Minibinder substitutions against hydroxyacylglutathione hydrolase

The target is hydroxyacylglutathione hydrolase from Enterobacteriaceae.

Target sequence: MNLISIPAFQDNYIWVLSENNGRCIIVDPGEAAPVLAAIEENQWQPEAILLTHHHQDHVGGVKQLREKFPSIVVYGPAETQDKGVTQVVGDGDRLSILGHDFPFSLRQVTH

Starting binder: MEEEEEDEEFEEAIRERRRFNQRILEELNARLENGEGDETWHEVLDIIVDVTIWQLRLKLERRQR

Predicted starting complex, target first:
């Protein structure tokens, strides 16, 4: 497995965790363009998106990514359910991502 | 003058964020290279989520200054 971070906006980072076979998960794709460019360059097959928070600079690329990859699963906490999430997750829910089992822990932002 | 100083402070904060992000990226990739199964995968993804939320909290605190 390999991890990269893609700069987005001035001070945001989109994370992509990929397997050697090109299967990958994307964390907080705030904009689609740099992610799509990276997918094409690396010939990745994105299977999931994980959203940490509802702010637009973390979720803004979700709709365009879903249009390009209609089977992609979008995990996110309840606050993100109107941001293109396909599977709402709560604290302690178990996600299956890239064949791995991931117990989700909910985090809070003070605002 | 004050605008130039604020721009430099902002640019330095962005450079510090870049250095921190690069350090985290290197540490997590080293862990993935040495890792064994789901335990390493879970740990890496957990750290990514934690770092993301921590950086968001810092950003909000700076705006309230």
């Amino acid at each position: 497995m390999n991890l990269i971070s893609i700069p987005a906006f001035q001070d945001n980072y989109i994370w992509v965790l990929s397997e050697n076979n090109g299967r990958c998960i994307i964390v907080d794709p705030g904009e689609a363009a740099p992610v799509l460019a990276a997918i094409e360059e690396n010939q990745w097959q994105p299977e999931a998106i994980l959203l940490t928070h509802h702010h637009q600079d973390h979720v803004g690329g979700v709709k365009q990514l879903r249009e390009k990859f209609p089977s992609i699963v979008v995990y996110g906490p309840a606050e993100t359910q109107d941001k293109g999430v396909t599977q709402v997750v709560g604290d302690g829910d178990r996600l299956s991502i890239l064949g791995h089992d991931f117990p989700f822990s909910l985090r809070q932002v003070t605002h | 003058m004050e605008e130039e100083e604020e721009d430099e402070e902002f640019e330095e904060a962005i450079r510090e964020r870049r250095r921190f992000n690069q350090r985290i990226l290197e540490e997590l990739n080293a862990r993935l290279e040495n890792g064994e199964g789901d335990e390493t995968w879970h740990e890496v993804l957990d750290i990514i989520v934690d770092v993301t939320i921590w950086q968001l909290r810092l950003k909000l605190e700076r705006r309230q200054r």

All structures and outcomes here come from computational prediction, and none has been measured.

L45A probably makes a worse binder than the reference, the best design so far, which at this point is the starting sequence. Leu45, in the binder's second helix, packs against target Leu50 and Phe102. Alanine reaches only Phe102, so the smaller side chain likely leaves this hydrophobic patch underfilled.

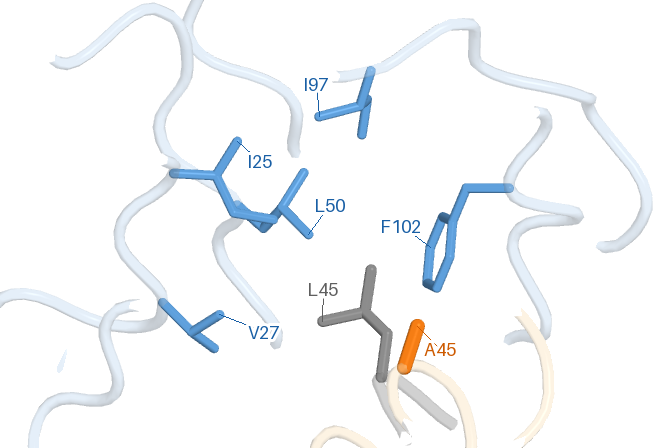
L45A near target Leu50 and Phe102, with the old side chain in gray, the new one in orange and target residues in blue. These views use one predicted model apiece and draw its polar contacts as dashes; the discussion ignores those that don't recur across predictions.

What I53L does, in the prediction, is leave binding about as it was. Ile53 in helix 2 lies against target Arg107 and Val109. Leucine keeps both and also touches target Thr52 and His53, suggesting that either aliphatic shape fits. The reference keeps isoleucine.

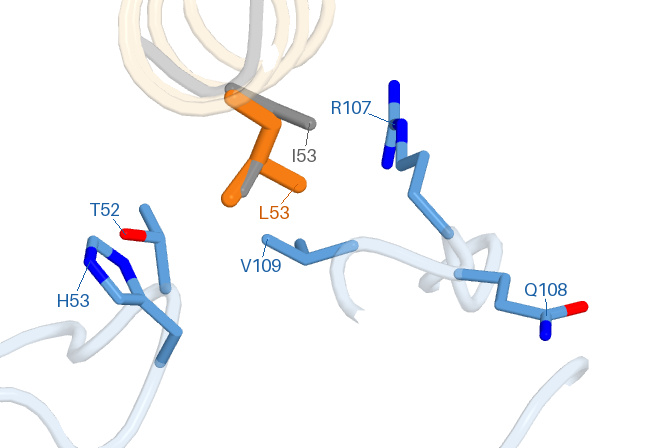
I53L with target Thr52, His53, Arg107 and Val109.

For N21L with L60K, the predicted call is reduced binding. Asn21 in helix 1 hydrogen-bonds to target Ser5 while packing on Tyr13 and Trp15, and leucine can supply only the packing. Position 60 stays at the fringe, grazing target Val109 before and Thr110 after. The lost hydrogen bond is a plausible cause, though the substitutions are not separated.

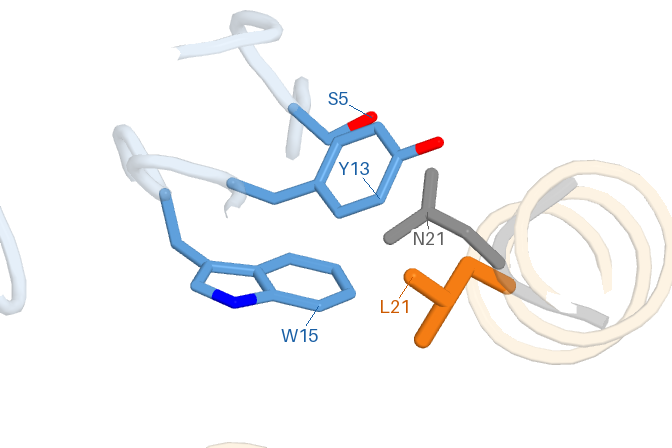
N21L with target Ser5, Tyr13 and Trp15.

The binder bearing W41F is predicted to hold the target better than the reference. Trp41 in helix 2 sits among target Met1, Leu17, Ile97, His100 and Phe102, and phenylalanine keeps all but Phe102. The smaller ring may settle more easily into this largely hydrophobic pocket, although the contacts alone do not explain the gain. This variant becomes the reference.

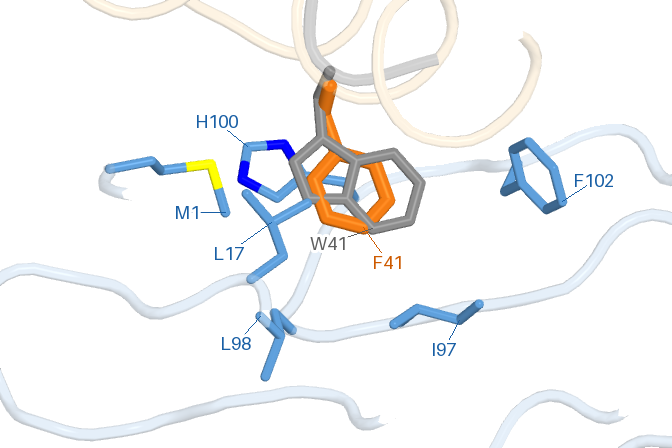
W41F with target Met1, Leu17, Ile97, His100 and Phe102.

F10L with I48W probably gives a far worse binder. In the reference, Phe10 in helix 1 rests on target Gln10, and Ile48 in helix 2 fits against target Leu3, Trp15 and Val27. The variant cannot be placed reliably, so its contacts are unknown. Tryptophan may be too bulky there, but F10L could also contribute.

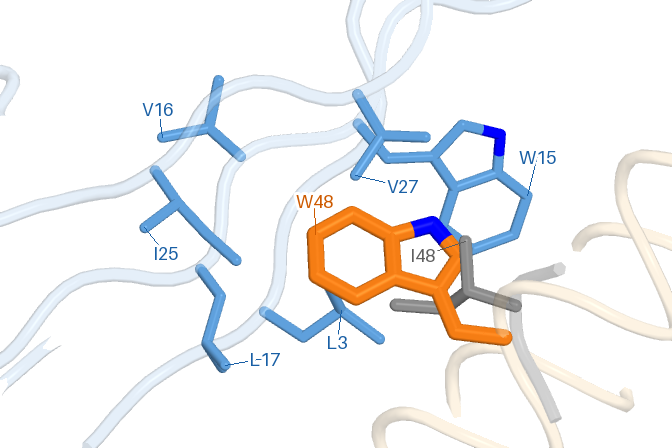
I48W with target Leu3, Trp15 and Val27.

The expected effect of I53R is to reduce binding. Arginine hydrogen-bonds to the backbone of target Thr52 and touches Leu106, but gives up isoleucine's packing on Arg107 and Val109. Binder Asp46 and Val49 also lose hold of Arg107. A positive charge beside that target arginine may unsettle the surrounding contacts.

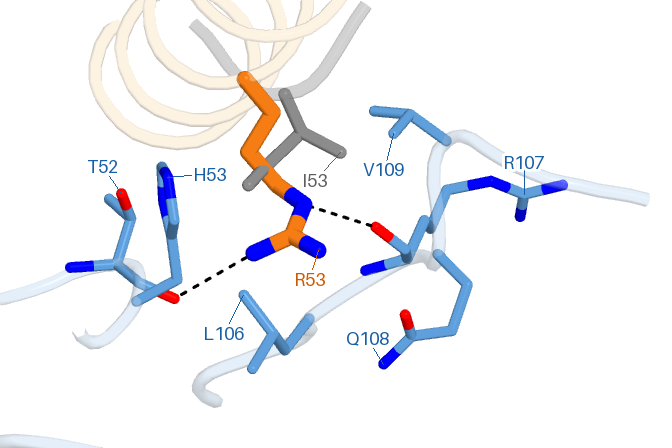
I53R with target Thr52, Leu106, Arg107 and Val109.

For D46L with I48L, the prediction is weaker binding. Asp46 in helix 2 makes a salt bridge and a backbone hydrogen bond with target Arg107, whereas leucine packs on Phe104 instead. Binder Leu48 keeps target Leu3 and Trp15 but misses Val27. Either the lost charge pair or the altered fit could be responsible.

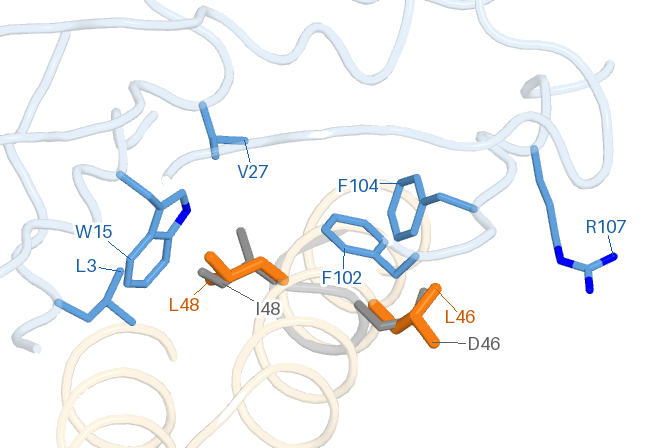
I48L and D46L with target Leu3, Trp15, Val27, Phe104 and Arg107.

The binder bearing G37N and D50K is expected to bind less well than the reference. Position 37, in the loop between the helices, only grazes target His100 with either residue. In helix 2, lysine trades the Asp50 salt bridge to target Arg107 for packing on Val109, and binder Asp46 loses Arg107 too. The charge reversal is the likelier cause.

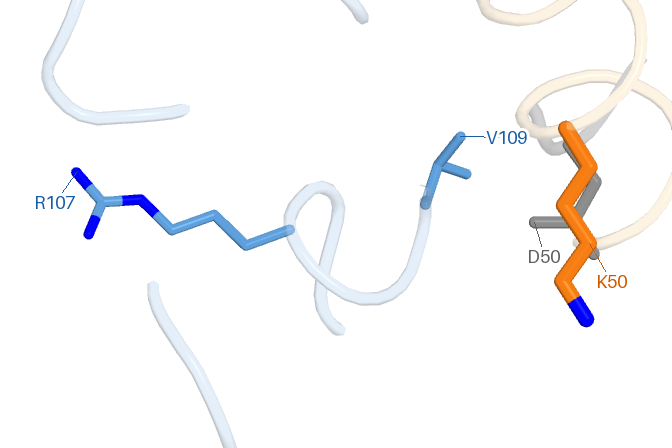
D50K with target Arg107 and Val109.

R17L with I48F probably yields a far worse binder. The substitutions replace Arg17 in helix 1, which hydrogen-bonds to the backbone of target Asp11, and the isoleucine facing target Leu3, Trp15 and Val27. No dependable binding pose emerges. Both variants with an aromatic at binder position 48 fare this way, which suggests crowding, though each carries another substitution.

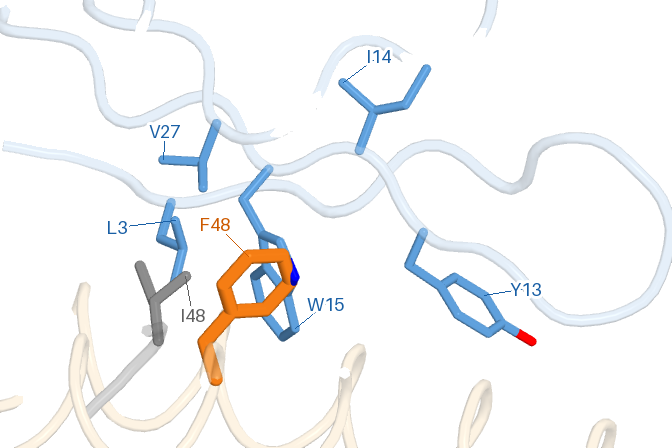
I48F with target Leu3, Trp15 and Val27, shown with the variant laid onto the earlier design's pose.

What R17Y does, according to the model, is reduce binding. Tyrosine packs on target Asp11 and Tyr13 but lacks arginine's hydrogen bond to the Asp11 backbone. A flexible, positive side chain may suit this acidic loop better than a neutral ring.

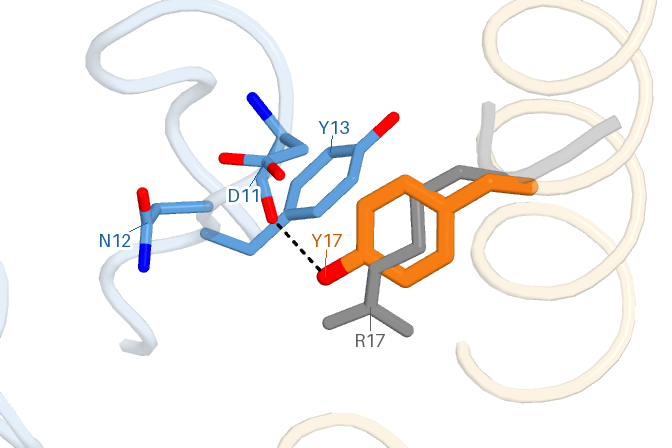
R17Y with target Asp11, Asn12 and Tyr13.

For L28F, the predicted call is much weaker binding. Position 28 in helix 1 packs on target Leu3 with either residue, but binder Leu32 loses target Leu17 and binder Thr52 loses target Thr52. The ring may prop the binder away from the surface, though these changes only partly explain so large a drop.

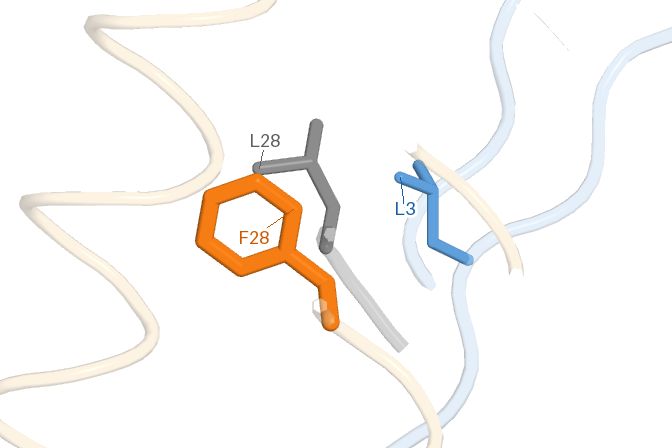
L28F with target Leu3.

The binder bearing L25I is predicted to bind less tightly than the reference. Leu25 in helix 1 covers target Leu3, Ile4 and Trp15, while isoleucine touches only Ser5. Branching closer to the backbone apparently keeps it from reaching the hydrophobic face of these strands.

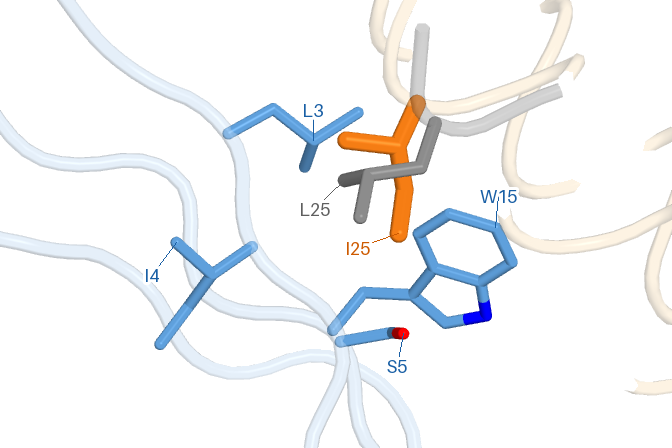
L25I with target Leu3, Ile4, Ser5 and Trp15.

D46S with D50R probably makes a worse binder. Both salt bridges to target Arg107 disappear, leaving binder Ser46 just brushing target Phe102 and binder Arg50 just brushing Gln108. Binder Val49 and Ile53 also come off Arg107, consistent with the aspartates holding it where its neighbors can pack against it.

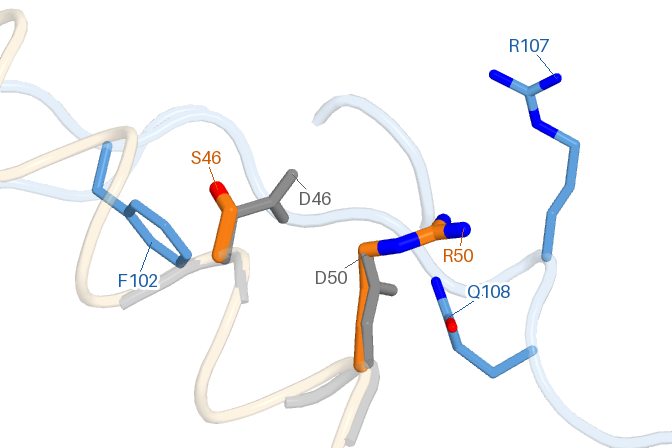
D46S and D50R with target Phe102, Arg107 and Gln108.

The modelled effect of V49I with T52H, both in helix 2, is to reduce binding. Isoleucine keeps valine's contacts with target Thr52 and Arg107 and adds Leu50, Phe102 and Phe104. Histidine leaves target Thr52 to pack on Trp15, Val27 and Asp28, hydrogen-bonding to the last. These added contacts do not explain the decline, though enlarging both residues may overfill the site.

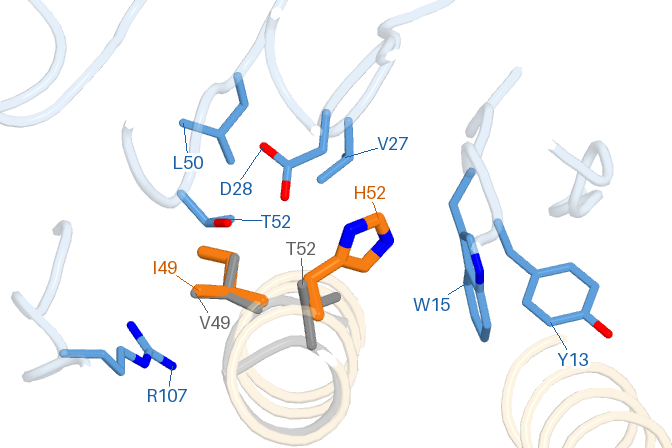
T52H and V49I with target Trp15, Val27, Asp28, Leu50, Thr52 and Arg107.

For H42S with L56S, both in helix 2, the prediction is much stronger binding. His42 packs on target Phe102 and Pro103, whereas Ser42 hydrogen-bonds to the backbone of Asp101. Leu56 lies against target His53, His55 and Val109, whereas Ser56 keeps Val109 and hydrogen-bonds to His53 and His58. Small hydroxyl side chains seem to suit these polar sites, though neither substitution can be credited alone. Both join W41F in the new reference.

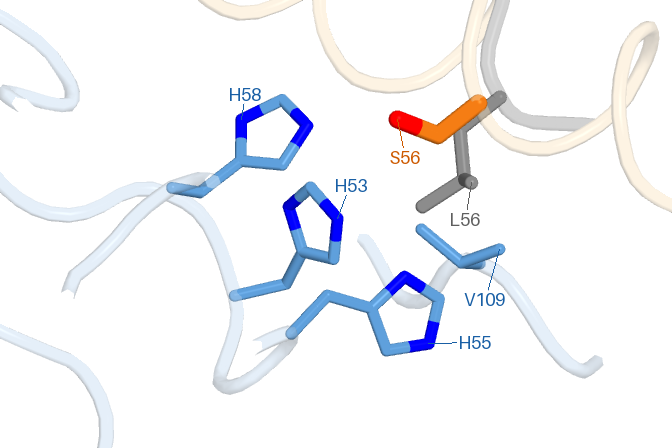
L56S with target His53, His55, His58 and Val109.

The binder bearing T52Q and I53R is expected to bind far less well than the reference. Binder Thr52 touches only target Thr52, while glutamine also hydrogen-bonds to Trp15, Asp28 and the Tyr13 backbone. Arg53 again abandons target Arg107 and Val109 for Leu106 and the Thr52 backbone, and binder Ser56 and Arg57 lose contacts with target Val109 and Gln108, respectively. Loosening along this target loop may outweigh the new bonds.

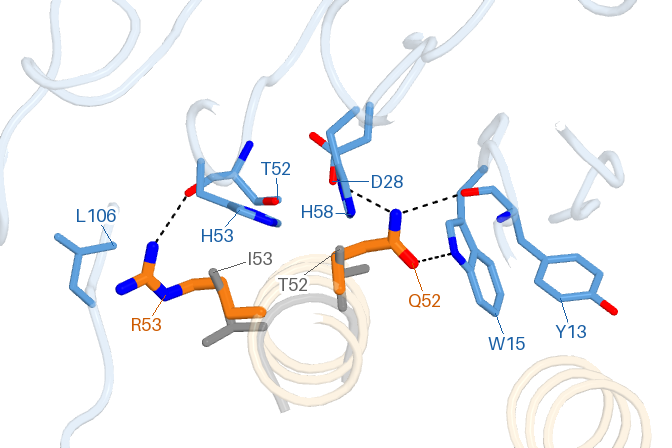
T52Q and I53R with target Tyr13, Trp15, Asp28, Thr52 and Leu106.

T52Q alone is probably neutral for binding. Glutamine again hydrogen-bonds to target Trp15, Asp28 and the Tyr13 backbone, perhaps only repaying the cost of burying a polar group. This points to I53R, alone or in combination, as the source of the previous drop. The reference keeps threonine.

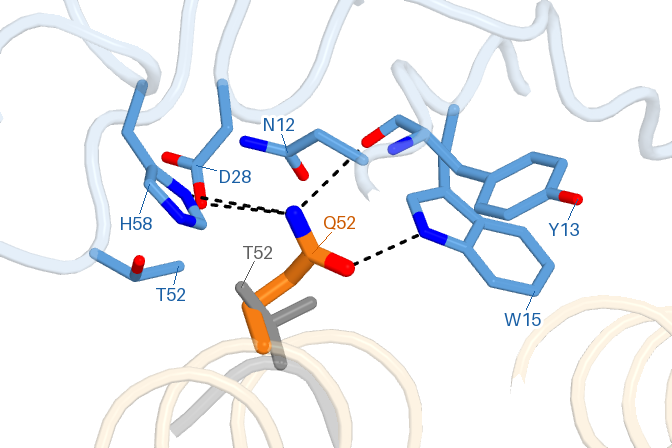
T52Q with target Tyr13, Trp15, Asp28, Thr52 and His58.

What R17Y does on the current reference is lower predicted binding. Here arginine and tyrosine both pack on target Asp11 and Tyr13, so a lost hydrogen bond cannot be the general explanation. Binder Ile24 and Leu25 lose target Trp15, and the missing positive charge near Asp11 may matter in both backgrounds.

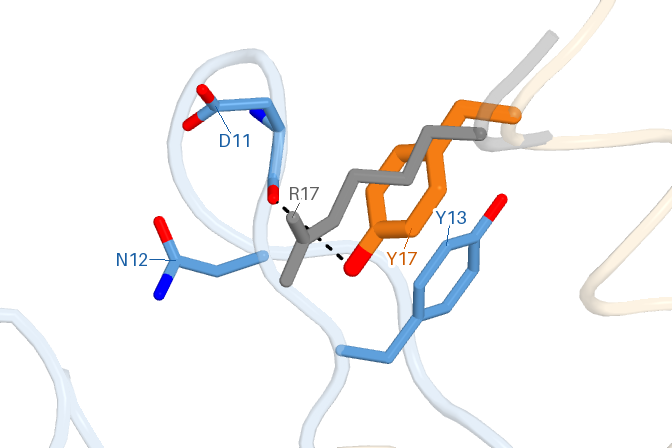
R17Y with target Asp11, Asn12 and Tyr13.

For L25V with S56D, the predicted call is reduced binding. Valine keeps target Trp15 but loses Leu3 and Ile4, as isoleucine does at this position. Aspartate retains serine's hydrogen bonds to target His53 and His58 and adds His55, but loses Val109 and brings a negative charge close to target Asp57. Poorer packing and repulsion could both contribute.

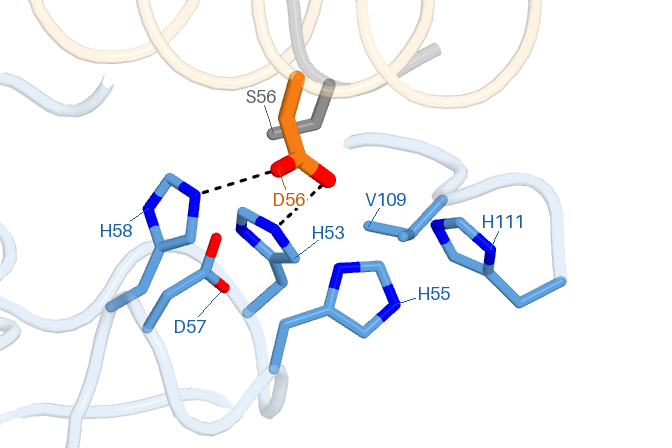
S56D with target His53, His55, Asp57, His58 and Val109.

The best design overall carries W41F, H42S and L56S. It has a confidently modelled interface and is predicted to bind far better than the starting design.

Final binder: MEEEEEDEEFEEAIRERRRFNQRILEELNARLENGEGDETFSEVLDIIVDVTIWQSRLKLERRQR

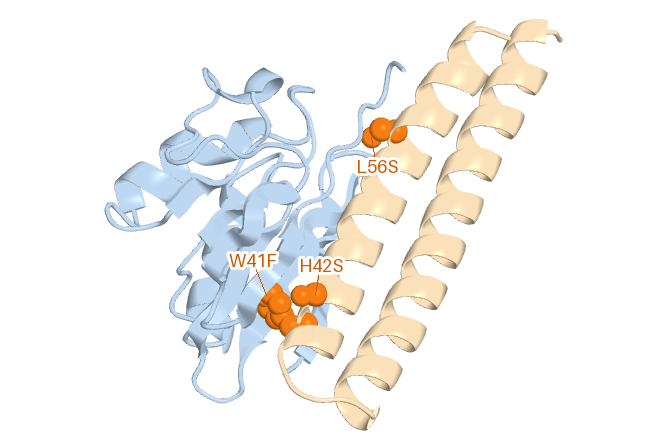
The final complex, with the target in pale blue, the binder in pale orange and side chains that differ from the start as orange spheres.

Against this target, the predictions favor closely fitted hydrophobic side chains at the core. Binder Leu25, Leu28 and Ile48 cover the strands around target Leu3 and Trp15, Phe41 fills the pocket by target Leu17 and Ile97, and Leu45 meets target Leu50 and Phe102. Target Arg107 appears to want aspartates at binder positions 46 and 50, with isoleucine or leucine alongside at 53.

At the polar sites, the predictions favor binder Arg17 near target Asp11, Asn21 beside target Ser5, and the serine pair at 42 and 56 facing the target's Asp101 backbone and histidine cluster. Binder position 52 accepts threonine or glutamine. They disfavor tyrosine at 17, beta-branched residues at 25, phenylalanine at 28, alanine at 45 and arginine at 53. On evidence from paired substitutions only, aromatics at 48, positive charge at 50 and negative charge at 56 also look best avoided.